The target was mitochondrial single-stranded DNA-binding protein 1-A from Xenopus laevis.

Target sequence: STDSVILERSINKVQLLGRVGQDPVMRQAEGKNPVTIFSLATNELWRSGESETFHTAGDVNQKTTWHRISVFRPGLRDVAYQHVKKGARLLVEGKIDYGEYTDKNNVRRQATTIIADNIIFLSDLRDKL

Starting minibinder sequence: NLERDWSPEEKQAALGIFQAAIRILQENGGTRAEFEAVRAQARLKPPSVAERVERDLEAALAQ

The predicted pose of the binder on its target:
Amino acid sequence: STDSVILERSINKVQLLGRVGQDPVMRQAEGKNPVTIFSLATNELWRSGESETFHTAGDVNQKTTWHRISVFRPGLRDVAYQHVKKGARLLVEGKIDYGEYTDKNNVRRQATTIIADNIIFLSDLRDKL
Amino acid sequence: NLERDWSPEEKQAALGIFQAAIRILQENGGTRAEFEAVRAQARLKPPSVAERVERDLEAALAQ
């Protein structure tokens, strides 16, 4: 094989503003670095129909998406574990990772996560200072 | 967070996320408490980042 060469720069960047679903957990697989994990909900409104009257804007639907957030970076990992709480409003910046695994029934499953590079606390940190 | 412990790229990334936070709060009716949370966290970053975020916060809150 040839030596590796950087072919082309790419961008994998995600920003999410949302609310935490449950208090974080910390996991560590044997031989691996620890990770703090929590879920973050984002809400979107979308219209499925067309408005036919001045008083009606059409059907408006709410879609909630739950994002798995994984924090591996040492300092940030510990900050997240200690300070992320259910209901907190956060801005998370990171990258999306499309992982897969085979479960105990030999079925391939998706394990998508957002690997956080930074977190901005917008509500609960104030109460803890 | 000593200034010299951060690369220019790391400082720019940190500045970027704080600026995004301020913009998002402005666009979505952010409360004073939320802007103050951003301020408090920015003050923990290297001085060059903290000073720039402070200016952006002052501009955002002047209205």
């Amino acid at each position: 094989s040839t030596d590796s060469v950087i072919l082309e720069r790419s961008i994998n960047k995600v920003q999410l503003l949302g609310r935490v679903g449950q208090d974080p957990v910390m996991r560590q697989a044997e031989g691996k670095n620890p990770v703090t994990i929590f879920s973050l909900a984002t809400n979107e409104l979308w219209r499925s129909g067309e408005s036919e009257t001045f008083h009606t804007a059409g059907d408006v639907n709410q879609k909630t998406t739950w994002h798995r957030i994984s924090v591996f970076r040492p300092g940030l990992r510990d900050v997240a574990y200690q300070h992320v709480k259910k209901g907190a409003r956060l801005l998370v910046e990171g990258k999306i990772d499309y992982g897969e695994y085979t479960d105990k029934n030999n079925v391939r499953r998706q394990a998508t996560t957002i690997i956080a590079d930074n977190i901005i606390f917008l509500s609960d940190l104030r109460d803890k200072l | 967070n000593l200034e010299r412990d951060w690369s220019p790229e790391e400082k720019q990334a940190a500045l970027g996320i704080f600026q995004a936070a301020i913009r998002i709060l402005q666009e979505n009716g952010g409360t004073r408490a939320e802007f103050e949370a951003v301020r408090a966290q920015a003050r923990l970053k290297p001085p060059s980042v903290a000073e720039r975020v402070e200016r952006d916060l002052e501009a955002a809150l002047a209205q």

All structures and binding outcomes here were predicted by a model, not measured.

The first variant was I24→K/E34→V. In the starting baseline, I24 on binder helix 1 lay against target L17 and L91, while E34 on helix 2 touched target L122 and formed a salt bridge with R89. The pair yielded a binder predicted to grip far less firmly, and it was dropped. No reliable pose emerged. A charge on a hydrophobic patch may have hurt, but its effect could not be separated from the loss of glutamate.

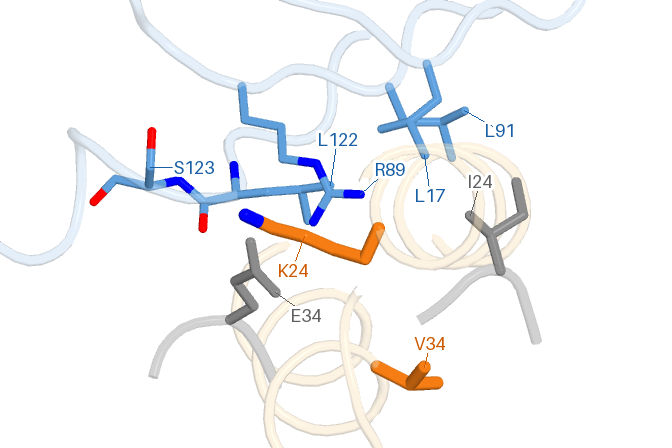
I24→K/E34→V overlaid on the baseline pose near target L17, R89, L91 and L122, with old side chains gray, new ones orange and target residues blue. Each close-up shows one of several predicted models, with close polar atoms joined by dashes; some don't hold up in repeat predictions, and the text doesn't count them.

In I17→V/E34→Q, the same glutamate changed along with a helix 1 isoleucine that rested on target L91, E93, N118 and I120. Predicted affinity improved, and this became the baseline. The pose shifted, with V17 keeping those neighbors and Q34 trading the salt bridge for a hydrogen bond to the target's L122 backbone. Either substitution could have supplied the gain.

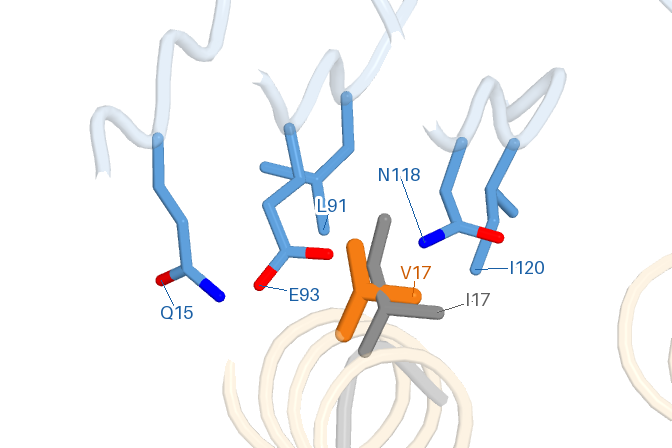
I17→V among target L91, E93, N118 and I120.

A33→G/Q41→K altered helix 2, where A33 grazed target R126 and Q41 lay against target F121, hydrogen bonding to its backbone. The model indicated a much weaker interface and could not place the binder confidently. Lysine may have been a poor replacement for the amide, and glycine may have loosened the helix.

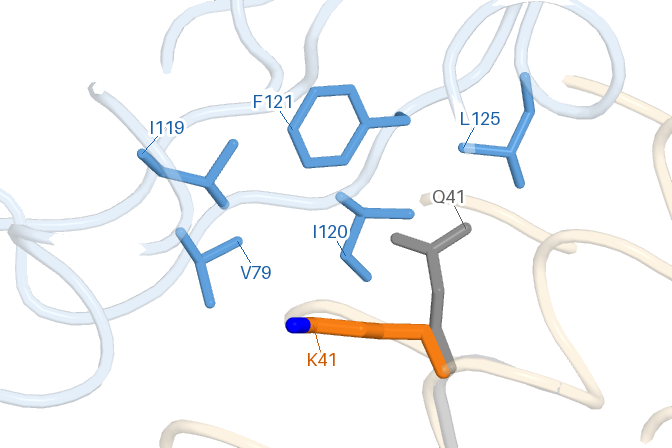
Q41→K overlaid on the baseline pose near target I119, I120 and F121.

A14→L/Q34→Y replaced an alanine that brushed target N118 and the glutamine bonded to the target's L122 backbone. The model suggested that this greatly hindered recognition. Crowding by the larger side chains was plausible, though there was no dependable pose to confirm it.

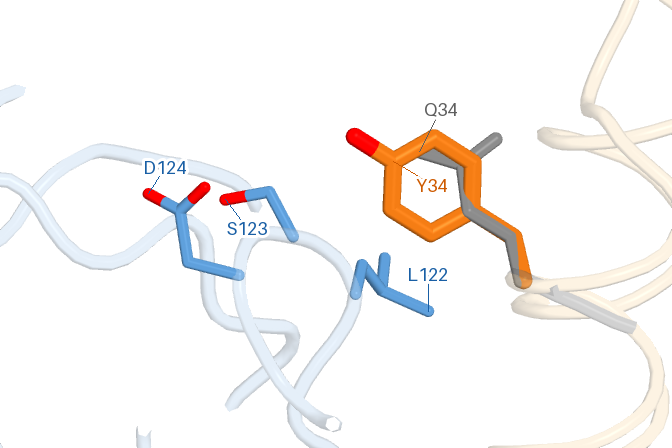
Q34→Y overlaid on the baseline pose beside target L122, S123 and D124.

A13→E changed a helix 1 residue in light contact with target E93 and N118. The resulting binder was predicted to hold less firmly than the baseline. E13 only skimmed target K13 and E93, and repulsion from E93 may have outweighed any attraction to the lysine.

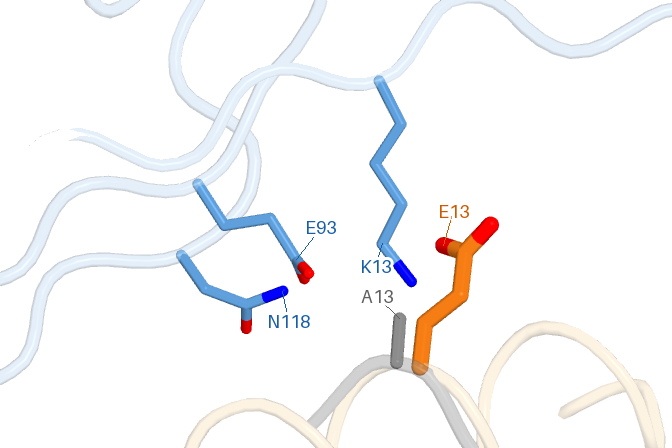
A13→E near target K13, E93 and N118.

A13→Y/A37→F put aromatic rings at that same peripheral site and at A37, which then leaned on target L125. Predicted affinity fell sharply, and the binder had no clear placement. One or both rings may have needed more room than the alanines left.

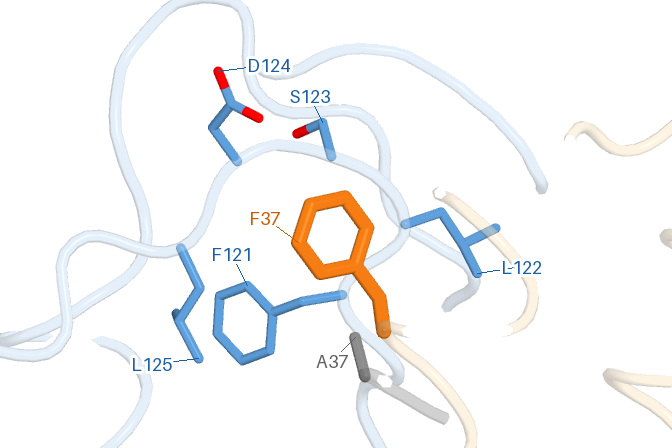
A37→F beside target F121 through L125.

A14→H/F18→Y changed the alanine bordering target N118 and a helix 1 phenylalanine seated on target I120. The modelled interface weakened. H14 made no lasting contact, while Y18 still met I120, so the contacts did not clearly explain the decline.

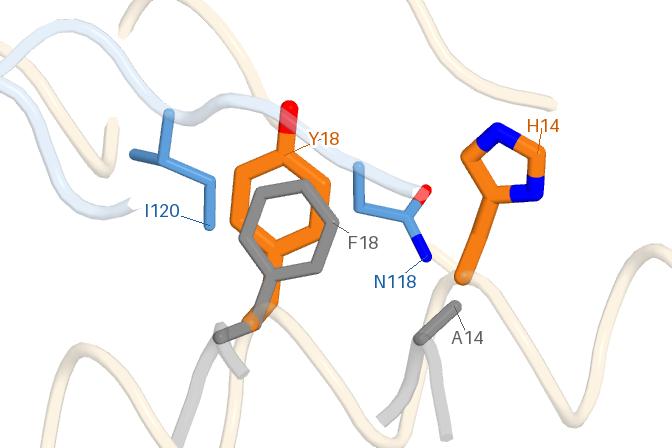
A14→H/F18→Y with target N118 and I120.

V17→R/Q41→L replaced the valine nestled among target L91, E93, N118 and I120 and the glutamine bonded to target F121. Predicted recognition suffered greatly, with no trustworthy pose. Arginine may have been too large for the valine's site, and a leucine side chain could not supply the hydrogen bond.

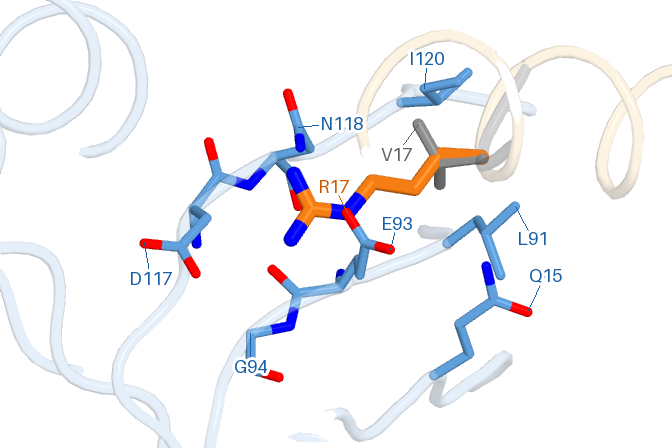
V17→R overlaid on the baseline pose among target L91, E93, N118 and I120.

In F18→M/A20→S, the outgoing ring lay on target I120 and the alanine just reached target Q15 and L91. The computed grip was less firm than the baseline's. M18 stayed on I120, S20 hydrogen bonded to Q15, and binder L25 gained contact with target L122. These additions did not account for the loss, which may have reflected methionine packing less well than phenylalanine.

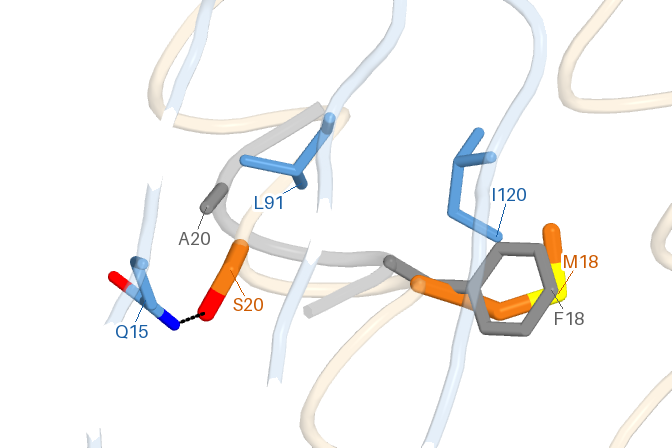
F18→M/A20→S with target Q15, L91 and I120.

A20→R changed only that alanine near target Q15 and L91. Predicted affinity rose, and the variant became the baseline, retaining V17 and Q34. R20 formed a salt bridge with target E93, the likely source of the gain, as arginine offered both reach and complementary charge. The pose also moved, bringing binder L25, Q34 and A37 against target L122. Meanwhile binder V17 left target L91 and E93, and binder I24 left target L17.

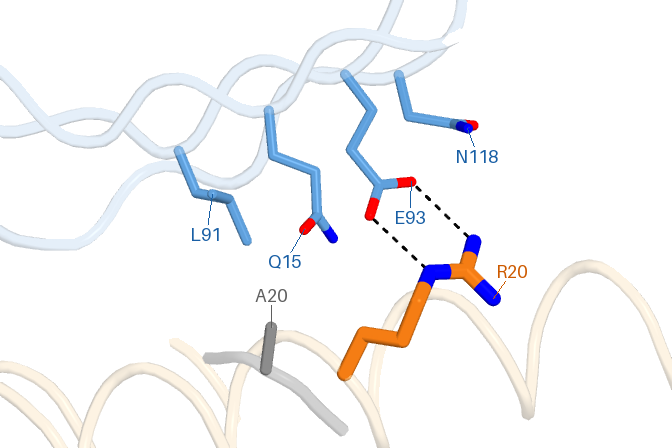
A20→R near target Q15, L91, E93 and N118.

I24→N replaced the isoleucine that still rested on target L91. According to the model, the interface weakened severely, leaving the binder's position uncertain. As a lone substitution, it suggested that this part of the target's strand surface needed hydrophobic cover that a small polar amide could not give.

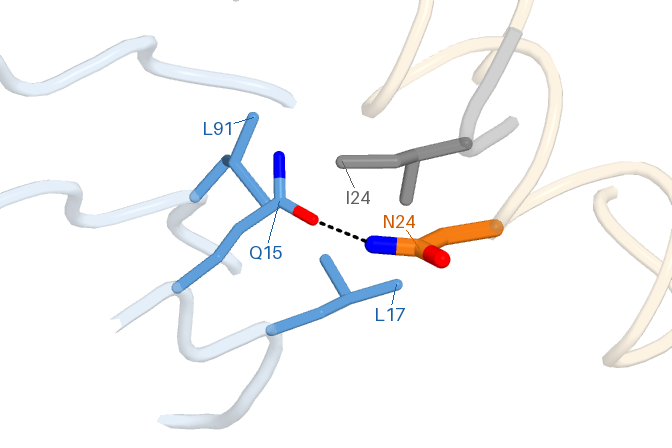
I24→N near target Q15, L17 and L91.

Q41→R exchanged the glutamine that touched target F121 and bonded to its backbone. The model suggested far poorer recognition and offered no reliable pose. Arginine can also donate hydrogen bonds, so the site probably depended on glutamine's length or neutrality as well.

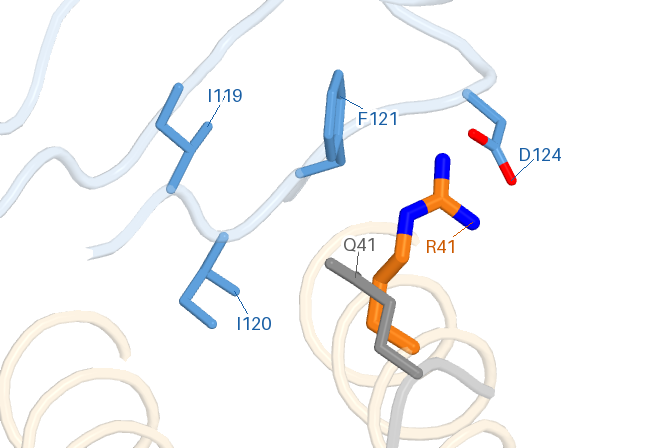
Q41→R near target I119, I120, F121 and D124.

A37→T/Q41→S changed that glutamine together with the alanine now set against target L122. This binder was predicted to hold far more loosely, and its placement was unresolved. Serine may have been too short to reach the target's F121 backbone, while branched threonine may have crowded L122 or strained the helix.

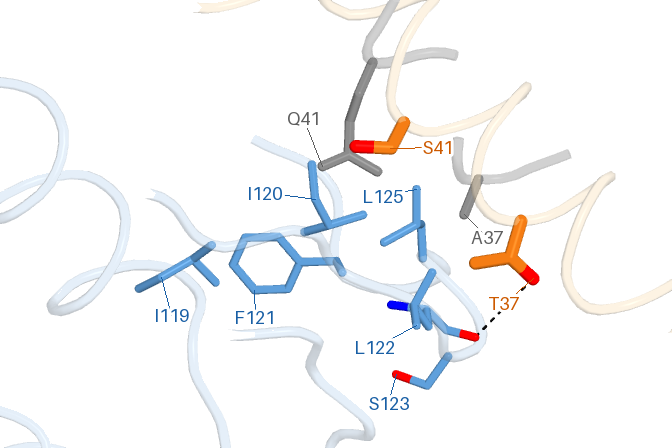
A37→T/Q41→S beside target I120, F121, L122 and L125.

F18→M/I24→Y altered the helix 1 residues covering target I120 and L91, respectively. Predicted affinity declined. In a shifted pose, M18 kept I120, and Y24 met target L17 and hydrogen bonded to R89. Binder V17 regained target L91 and E93, but binder Q34 and A37 came off target L122. That lost packing may have mattered, as may the methionine, which was never tested alone.

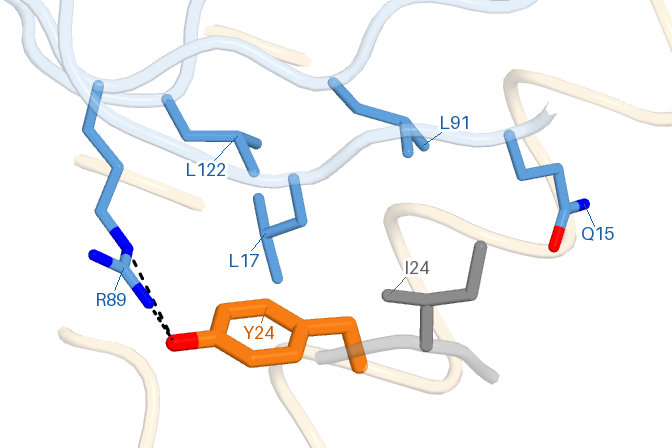
I24→Y among target L17, R89, L91 and L122.

Q41→L, this time by itself, replaced the amide bonded to target F121 with a hydrocarbon of similar size. The modelled interface was far weaker, with no convincing pose. Packing alone apparently could not stand in for the backbone hydrogen bond.

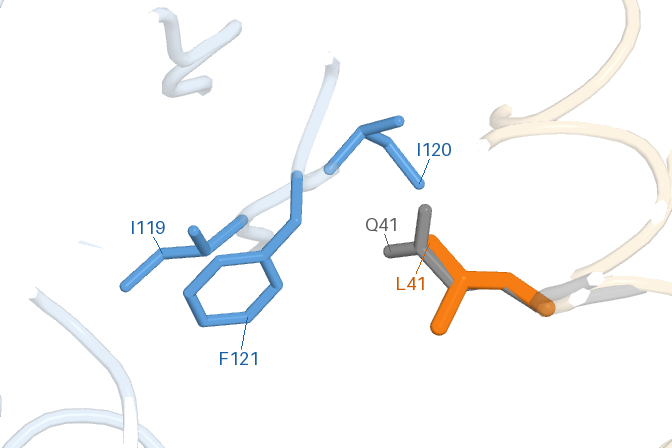
Q41→L overlaid on the baseline pose near target I119, I120 and F121.

E3→D/Q34→E changed a loop residue with no persistent target contact and the glutamine lying on target L122. The model suggested enhanced recognition, and both substitutions were kept. D3 still made no steady contact, whereas E34 held on to L122 and restored the salt bridge with target R89. That bridge was the likelier cause, although neither substitution was isolated.

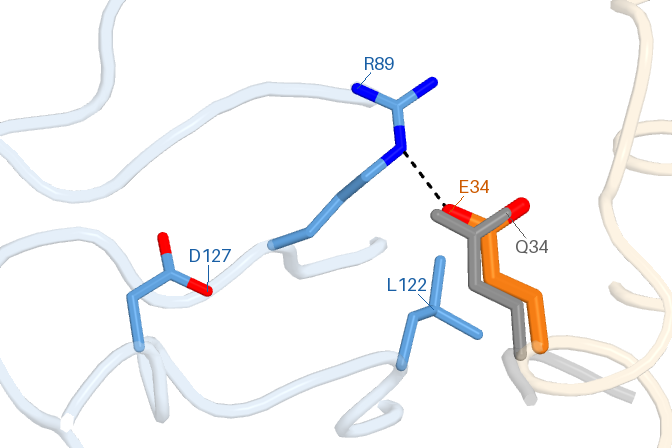
Q34→E near target R89, L122 and D127.

This last variant was the best overall, with predicted binding far better than the start. Its net substitutions were E3→D/I17→V/A20→R, position 34 having returned to glutamate.

Final sequence: NLDRDWSPEEKQAALGVFQRAIRILQENGGTRAEFEAVRAQARLKPPSVAERVERDLEAALAQ

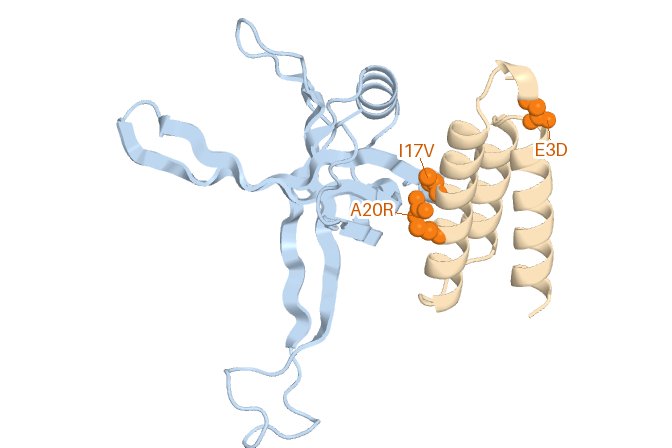
The final complex, with the target pale blue, the binder pale orange and side chains that differ from the start as orange spheres.

The predictions favored a binder that covered the hydrophobic residues of the target's strands and paired with the charges beside them. On helix 1, that meant V17 against target N118 and I120, phenylalanine at 18 on I120, isoleucine at 24 on L91, and leucine at 25 on L122, followed by loop residue N28 on target L17. On helix 2, it meant a small alanine at 37 against target L122 and, most clearly, glutamine at 41 bonded to the target's F121 backbone. The preferred charge pairs were binder R20 with target E93 and binder E34 with target R89.

The predictions argued most directly against replacing Q41, putting a small polar residue at 24, or adding an acid at 13. Bulkier residues at 13, 14, 17 and 37, and replacements for F18, also fared poorly, but only in paired substitutions, so those cautions were less certain. A new hydrogen bond did not by itself ensure better predicted binding, as the variants carrying S20 and Y24 showed.